# Fitting a minibinder to a helical surface of mixed chemistry

A surface that mixes oily and charged side chains asks two things of a binder: cover the hydrophobic groups snugly, and leave the charges either wet or paired. The target here, a BetI-type transcriptional repressor C-terminal domain-containing protein from Pseudomonadota, poses this problem across a largely helical site.

Target sequence: MLELLRRHMDAEAMQLTTLMGDNAQLPEQMLARLEAWASTLNHDADWCMLSIELQLHARRSPSFATEYQKVWDRHQSEIGGVIDLLFEKLGRSTPAEPHELAAAFMALSHGLALQKTADRQELTGRLIMVFLRGLIASST

Starting minibinder, 73 residues: SPPLSAEEQMIVIMARFKELFRQMRESGGNLTEAEVEAVYDELRAILEANGATRPGREALEIARRFSLRLARR

In silico complex, binder last:
């Protein structure tokens, strides 16, 4: 099951990296494609809810916590790389460390799933993009 | 035909797992607890055949209980 979660998370990061890898697109086209991606089923609330269940178990089992942390840290690093690439293509600097921003966006997506607002993927994607556009507006 | 490699088995299982989650979300309720258990019996067999670890077994059991709660609603 941890391997299945890892593969799900890797596929998300790969889709994002591929989306941003088109050097012919204008920055606003990239952001529009990112918003369209965020509104799809790729942010499946069931996967987020399962990940939360596993995270809670990790607090009770040190050997499980070690393996769960590897999966989480890998995904955080991948999302940090996506954020770093995004700001590079926008010609801007991130206002905080990319891996810290990754942790914040992962916390947002998991929190929205827990609140059941993520059962509507369009709402989750829209809120993520509101925060992302705000972050971009505050950057240099 | 030859048996699937460990990697090929994981790809097949990932596809089945995505379909299970889609069915549970969309079903309005034709997915039975027995159908959920059958998927998890198959996942367990593959896990054990590919060098099961204690964390892997724990994660599978958590996922099984989670999926059964969804099927009961």
């Amino acid at each position: 099951m941890l391997e299945l979660l890892r593969r799900h998370m890797d596929a998300e990061a790969m889709q994002l990296t591929t989306l941003m890898g088109d050097n012919a697109q204008l920055p606003e086209q990239m952001l529009a494609r990112l918003e369209a991606w965020a509104s799809t089923l790729n942010h499946d609330a069931d996967w987020c809810m399962l990940s939360i269940e596993l995270q809670l178990h990790a607090r009770r089992s040190p050997s499980f916590a070690t393996e769960y942390q590897k999966v989480w840290d890998r995904h955080q690093s991948e999302i940090g790389g996506v954020i770093d690439l995004l700001f590079e293509k926008l010609g801007r600097s991130t206002p905080a460390e990319p891996h810290e921003l990754a942790a914040a966006f992962m916390a947002l997506s998991h929190g929205l799933a827990l609140q059941k607002t993520a059962d509507r993927q369009e709402l989750t994607g829209r809120l993520i993009m509101v925060f992302l556009r705000g972050l971009i507006a505050s950057s240099t | 035909s030859p048996p699937l490699s460990a990697e090929e088995q994981m790809i097949v299982i990932m596809a089945r797992f995505k379909e299970l989650f889609r069915q549970m979300r969309e079903s309005g309720g034709n997915l039975t607890e027995a159908e959920v258990e059958a998927v998890y019996d198959e996942l367990r067999a593959i896990l054990e055949a590919n060098g099961a670890t204690r964390p892997g077994r724990e994660a599978l059991e958590i996922a099984r209980r989670f999926s059964l709660r969804l099927a009961r609603r």

All structures and binding outcomes described here come from computation, not measurement. Each step mutates the incumbent, the best design so far, and its mutations carry forward only if the variant scores above it. Mutated residues always belong to the binder.

## 1. What do I62L and F66M do together?

On binder helix 3, I62 rests against target E53, L54 and H57, and F66 against target M49, L50 and E53.

Result: Predicted binding is far weaker, and no reliable pose emerges. Both replacements are hydrophobic, which suggests that shape matters at one or both positions.

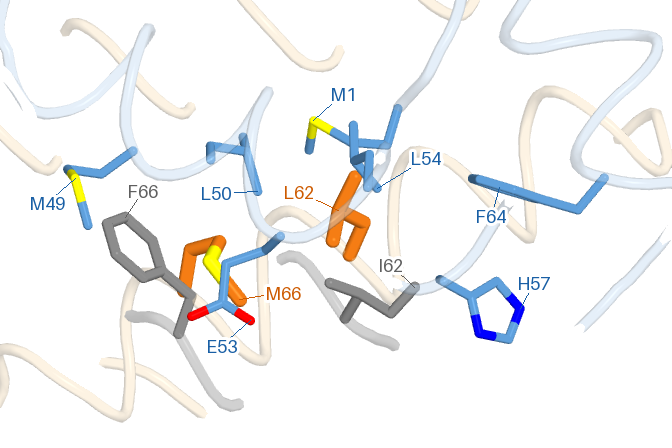
I62L and F66M laid onto the earlier pose near target M49, L50, E53, L54 and H57, with old side chains gray, new ones orange and target residues blue. Each close-up shows one of several predicted models, with close polar atoms joined by dashes; the text counts only contacts that most of the models share.

## 2. How do P55A and A63M fare?

Also on helix 3, P55 touches target E67, while A63 meets target M1 and L50.

Result: The variant scores below the incumbent, and its placement is uncertain. Methionine may crowd the interface, or proline's rigidity may be missed.

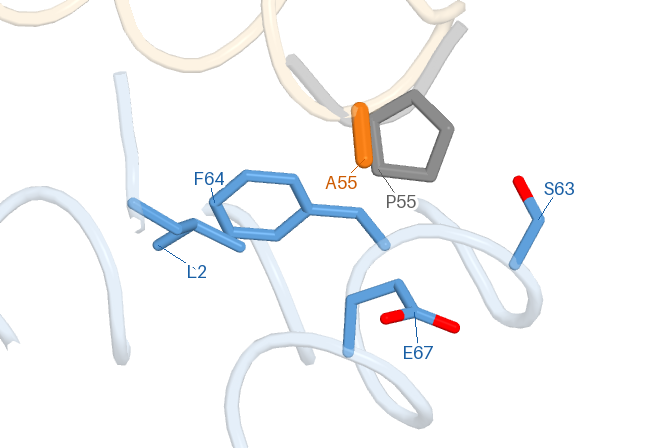
P55A beside target S63, F64 and E67.

## 3. What does a ring do in M10W?

M10, on helix 1, lies against target E3, L4 and R7.

Result: Predicted affinity rises, and M10W is kept. Tryptophan has the same partners and plausibly covers them more fully. Elsewhere, binder Y40 reaches target M1 and binder L43 reaches target L4, while binder I13 and M14 lose target L4 and W47, respectively.

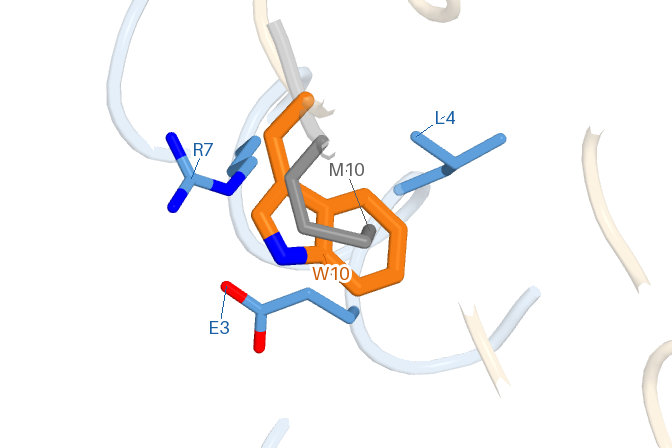
M10W with target E3, L4 and R7.

## 4. What follows from L43I and A59V?

L43, on helix 2, contacts target M1 and L4. A59, on helix 3, sits against target M1, L2 and F64.

Result: The pair is predicted to be very damaging, leaving no dependable pose. Both new residues branch next to the backbone, which helices tend to disfavor, and either could disturb the packing.

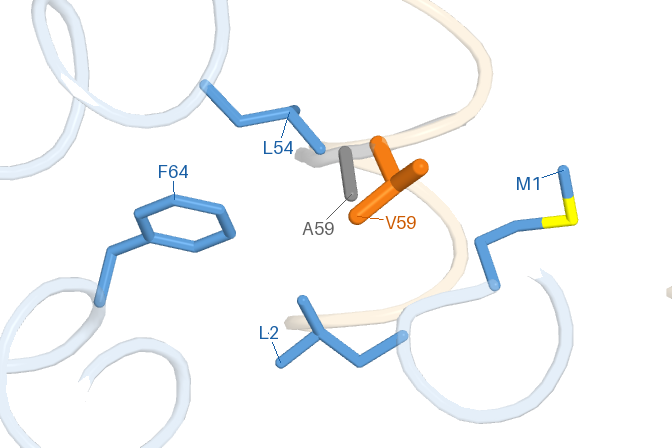
A59V among target M1, L2, L54 and F64.

## 5. What happens when I62A shortens a side chain?

I62 spans target E53, L54 and H57, and alanine leaves just a methyl group there.

Result: Predicted affinity falls sharply, and the binder cannot be placed with confidence. This single mutation suggests that isoleucine's bulk helps seat helix 3.

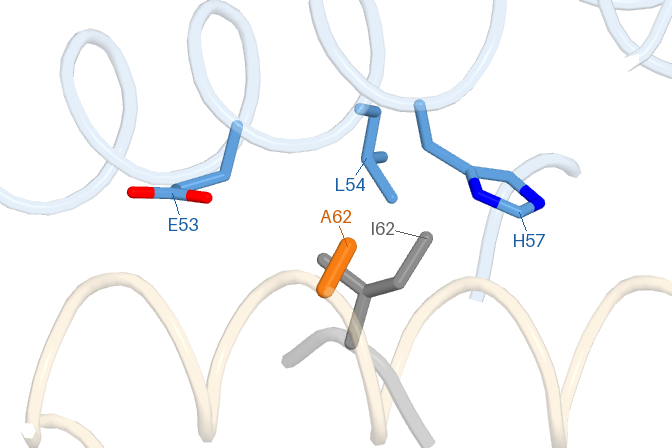
I62A facing target E53, L54 and H57.

## 6. How does the branching of M14I play out?

The flexible M14, on helix 1, touches target L4, R7 and H8.

Result: Predicted binding is weaker. Isoleucine keeps target L4 and R7 but loses H8, probably because it lacks methionine's reach.

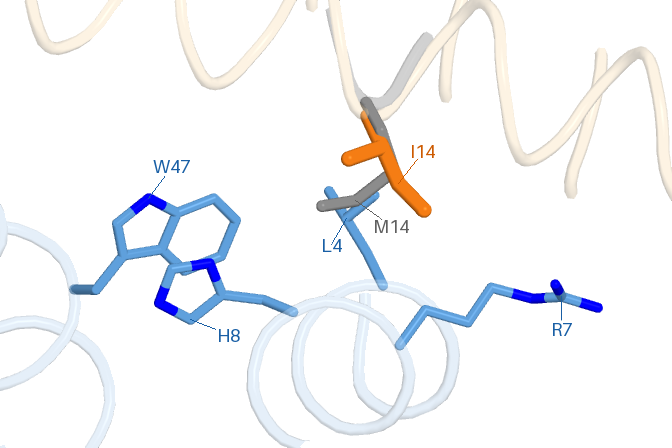
M14I near target L4, R7, H8 and W47.

## 7. What does L31P do in a loop?

L31 sits in a binder loop and makes no lasting contact with the target.

Result: The variant scores far below the incumbent, with no trustworthy pose. Proline restricts the backbone, so it may distort the loop and misalign the helices that carry the interface.

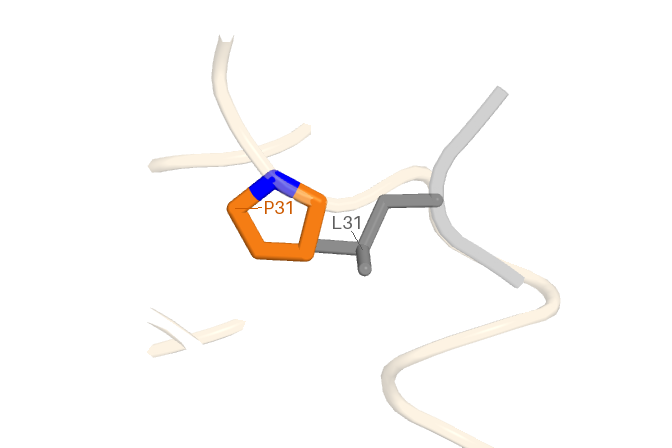
L31P, with no target residue near enough to draw.

## 8. What comes of two isoleucines, F21I and R69I?

F21, on helix 1, leans on target D46 and W47. R69, on helix 3, forms a salt bridge with target E53.

Result: Predicted binding is much weaker, and the pose is unresolved. The lost ring, the lost charge pair or both could be responsible.

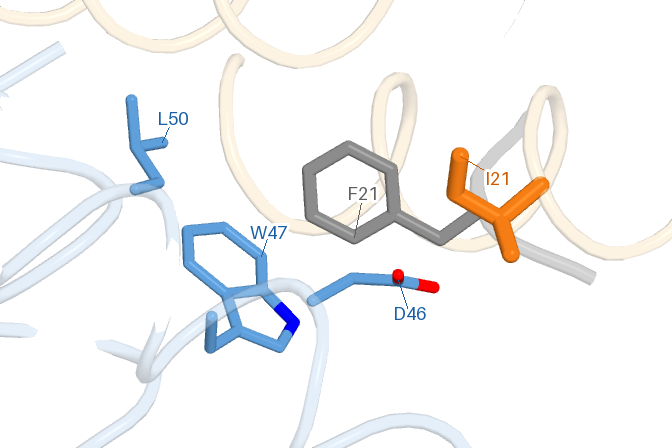
F21I laid onto the earlier pose beside target D46, W47 and L50.

## 9. What if E7Q and R25T neutralize two charges?

On helix 1, E7 forms a salt bridge with target R7. R25 pairs with target D46 and touches target H43.

Result: Predicted affinity falls steeply, without a convincing pose. Neither replacement can form a salt bridge, a plausible cost, though their effects cannot be separated.

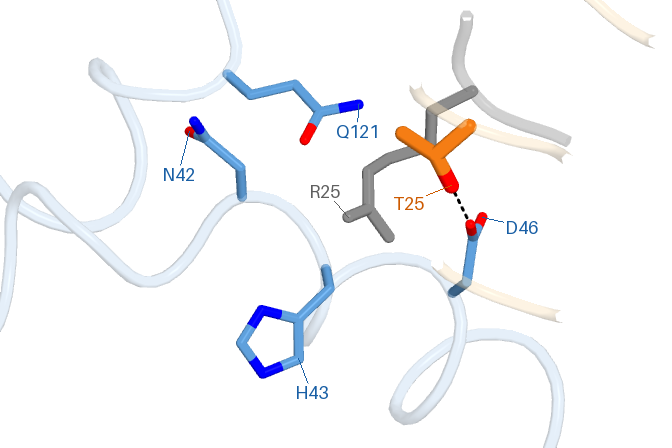
R25T near target N42, H43 and D46.

## 10. What does a new charge do in L43K?

The helix 2 leucine lies against hydrophobic target M1 and L4.

Result: The mutation is predicted to be damaging. Lysine finds no steady partner, perhaps because its charge suits that oily spot poorly. The pose also shifts: binder E7 moves from target R7 to R74, and binder W10 leaves target E3 and L4.

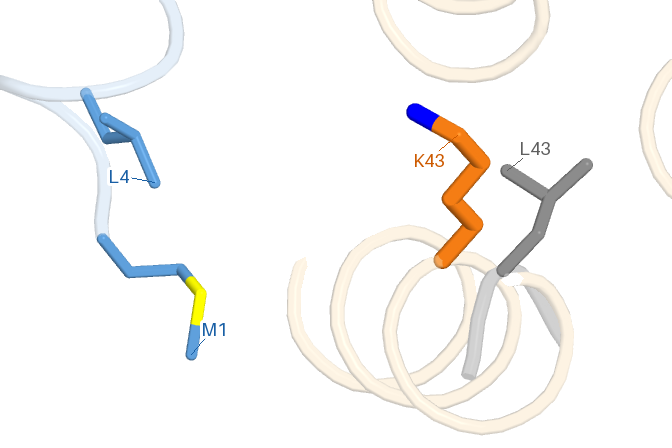
L43K with target M1 and L4.

## 11. How does F66L compare with the aromatic original?

In the incumbent, F66 covers target M49 and L50.

Result: Leucine scores far below phenylalanine and yields no reliable pose. With this position changed alone, the likely lesson is that a smaller aliphatic group cannot replace the broad, flat ring.

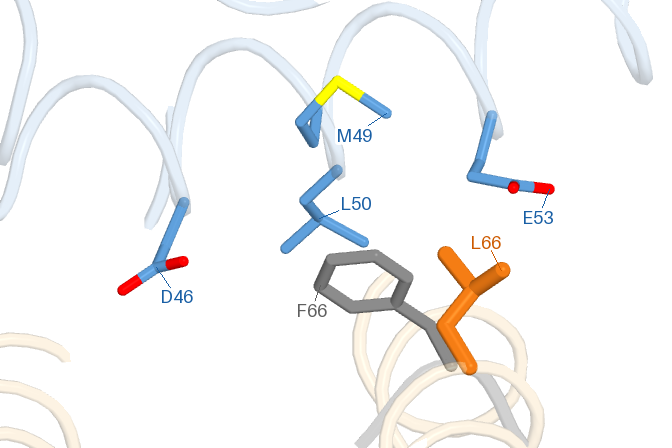
F66L laid onto the earlier pose by target D46, M49, L50 and E53.

## 12. Does K18R, one positive charge for another, matter?

K18, on helix 1, has no persistent target contact.

Result: Predicted binding is stronger, so K18R joins M10W in the incumbent. Arginine only grazes target A11, while binder M14 regains target W47. The benefit may be indirect, since arginine's own contact explains little.

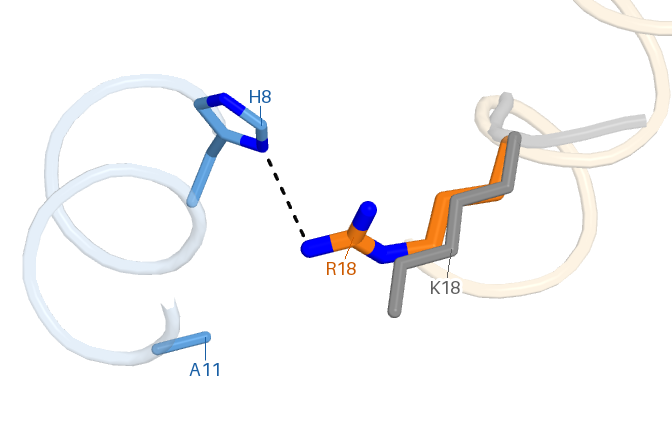
K18R near target H8 and A11.

## 13. What do M24H and R54E change?

Neither M24, on helix 1, nor R54, on helix 3, touches the target consistently.

Result: The pair scores above the incumbent, and both mutations carry forward. The new residues also lack steady contacts, yet the pose shifts. Binder E7 trades its salt bridge with target R7 for one with R74, and binder W10 leaves target E3 and L4. Binder L4 and A6 meet target L2 and E67, respectively.

A similar shift accompanies weaker predicted binding in step 10, so these contacts alone do not explain the gain.

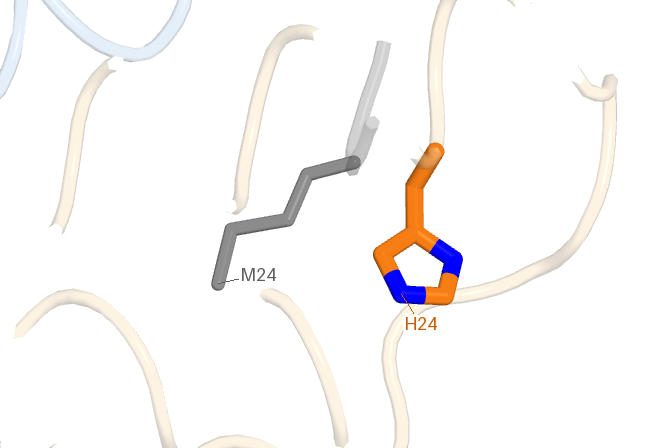
M24H, with the old binder laid onto the new pose and no target residue near enough to draw.

## 14. How do I11Q and F66W affect the fit?

I11, on helix 1, touches target H8. F66 now lies across target D46, M49, L50 and E53.

Result: Predicted affinity falls a long way, and no clear pose remains. Tryptophan may be too large here, but making position 11 polar could also be the cause.

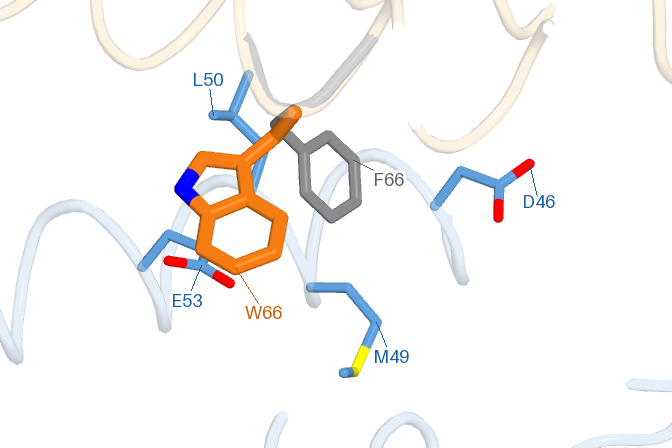
F66W laid onto the earlier pose against target D46, M49, L50 and E53.

## 15. What does extra bulk do in A59F?

In the current pose, the small A59 contacts target F64.

Result: Predicted binding is weaker. The ring reaches target W47 and L54 as well as F64, but binder W10 loses target L54, and binder M14 loses target L50 and a backbone hydrogen bond to target W47. The phenylalanine seems to compete with helix 1 for the same surface.

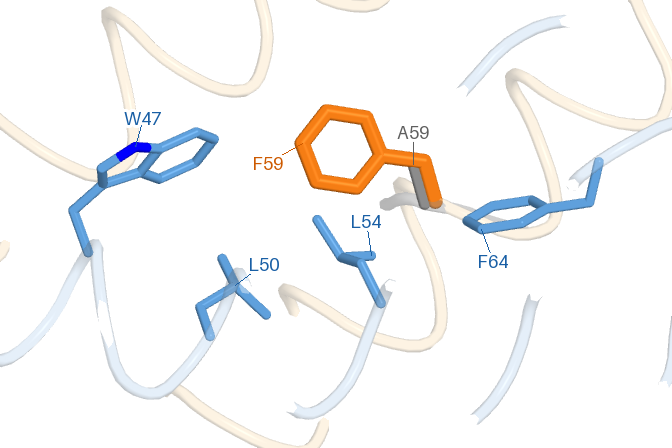
A59F among target W47, L50, L54 and F64.

## 16. What if E58M makes an acid nonpolar?

E58, on helix 3, rests against target F64.

Result: The swap is predicted to be highly damaging, and the binder's position becomes uncertain. A polar tip may be useful near target H57, though the contact with target F64 does not itself explain the loss.

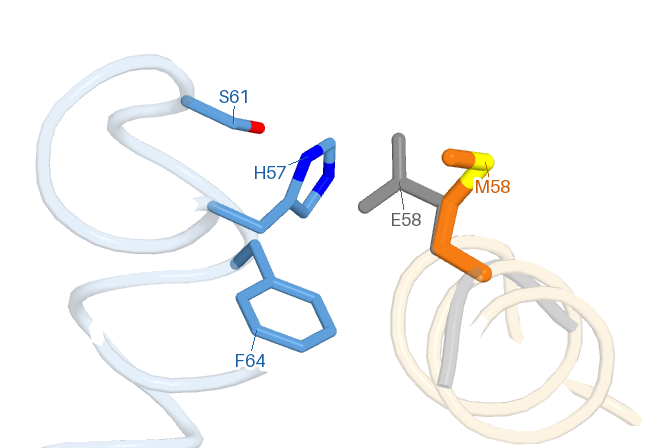
E58M laid onto the earlier pose near target H57, S61 and F64.

## 17. Where do E7A and W10M lead?

E7 touches target V71 and forms a salt bridge with target R74. W10, which reverts here to methionine, now sits among target L54, F64, Y68 and V71.

Result: The combination is predicted to be advantageous and becomes the incumbent. A7 makes a backbone hydrogen bond to target E67 and touches target K70, while M10 nestles among target F64, E67, Y68 and V71. Binder R18 gains a salt bridge with target E12 as binder E19 loses one with target R7.

Smaller side chains may let helix 1 settle better, though neither mutation can take sole credit. This is compatible with step 3, where position 10 faces a different patch.

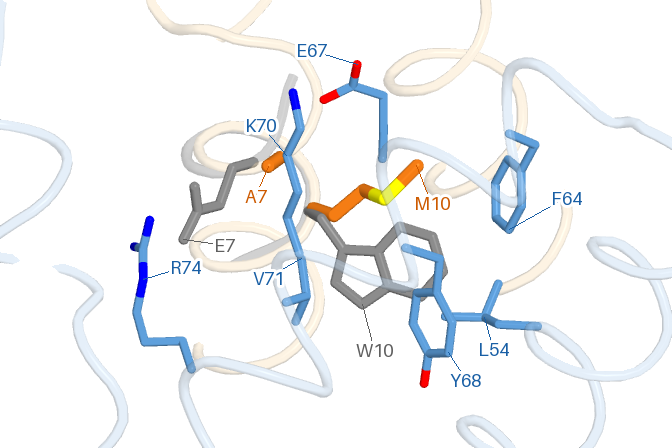
W10M and E7A with target F64, E67, Y68, K70, V71 and R74.

## 18. What is the effect of R18A with I62V?

R18 now forms salt bridges with target E12 and D44 and lies against target W47. I62 touches target L54 and H57.

Result: Predicted affinity falls. A18 keeps target W47 but loses the salt bridges, and V62 contacts target E53, L54 and H57. The missing charge is a likely cost, although step 5 suggests that shrinking position 62 could contribute too.

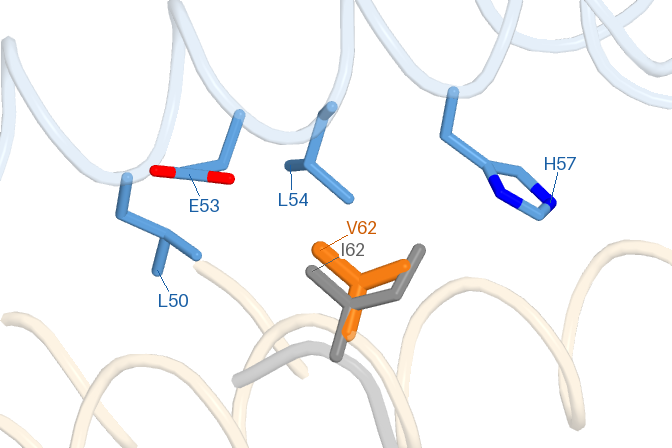
I62V beside target L50, E53, L54 and H57.

## 19. How do R25M and E58Y perform?

R25 touches target H43. E58 hydrogen bonds to target H57 and rests on target F64.

Result: The pair is predicted to be tolerated, scoring about level with the incumbent, which stays. M25 keeps target H43, and Y58 lies against target H57 and F64. Tyrosine's ring and polar tip may suit position 58 better than methionine does, but the accompanying R25M clouds that comparison.

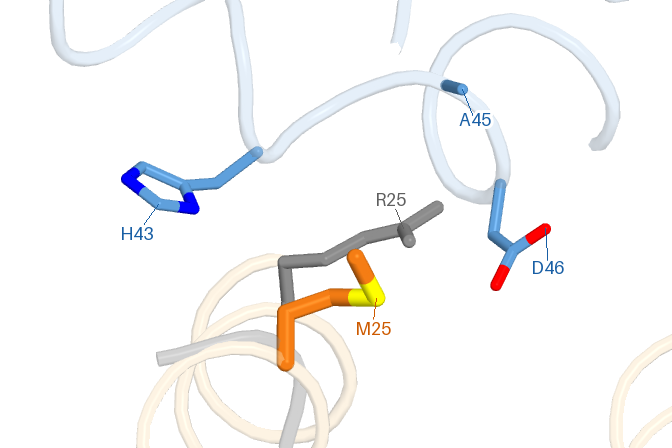
R25M near target H43, A45 and D46.

## What this target wants from a binder

The best design comes from step 17 and scores far above the start. It carries E7A, K18R, M24H and R54E, with position 10 back at methionine, and its interface is predicted with confidence.

Final sequence: SPPLSAAEQMIVIMARFRELFRQHRESGGNLTEAEVEAVYDELRAILEANGATEPGREALEIARRFSLRLARR

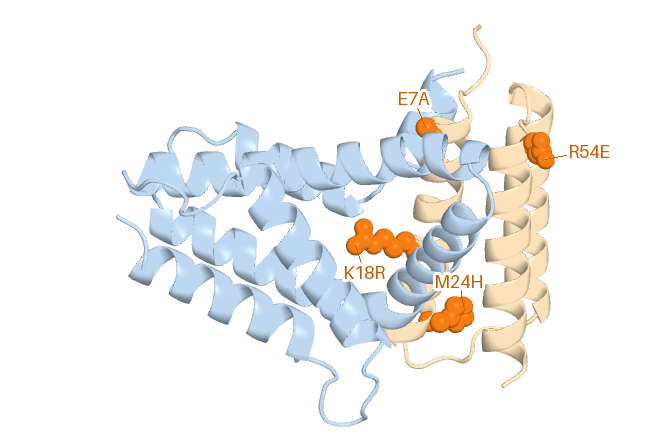
The whole final complex, with the target pale blue, the binder pale orange and side chains that differ from the start as orange spheres.

The predictions favor two helices sharing a hydrophobic surface. On binder helix 1, flexible M10 fits among target F64, Y68 and V71, with a small residue nearby at binder position 7. Long, unbranched M14 reaches target W47, L50 and L54, and aromatic F21 covers target D46, W47 and L50. On helix 3, the clearest preferences are isoleucine at 62, against target L54 and H57, and phenylalanine at 66, against target M49 and L50. Position 59 does best small, and position 58 seems to suit glutamate or possibly tyrosine.

Around that core, the favored design pairs arginines with target acids: binder R18 with E12 and D44, binder R22 with D44, and binder R69 with E53. Binder H24 and E54 are favored as a pair despite making no steady contact.

The predictions argue against shrinking binder positions 62 or 66, a bulky ring at 59, isoleucine at 14, lysine at 43, methionine at 58 and proline at 31. Some of these preferences come from the earlier pose, and as position 10 suggests, the favored side chain can change when the binder moves.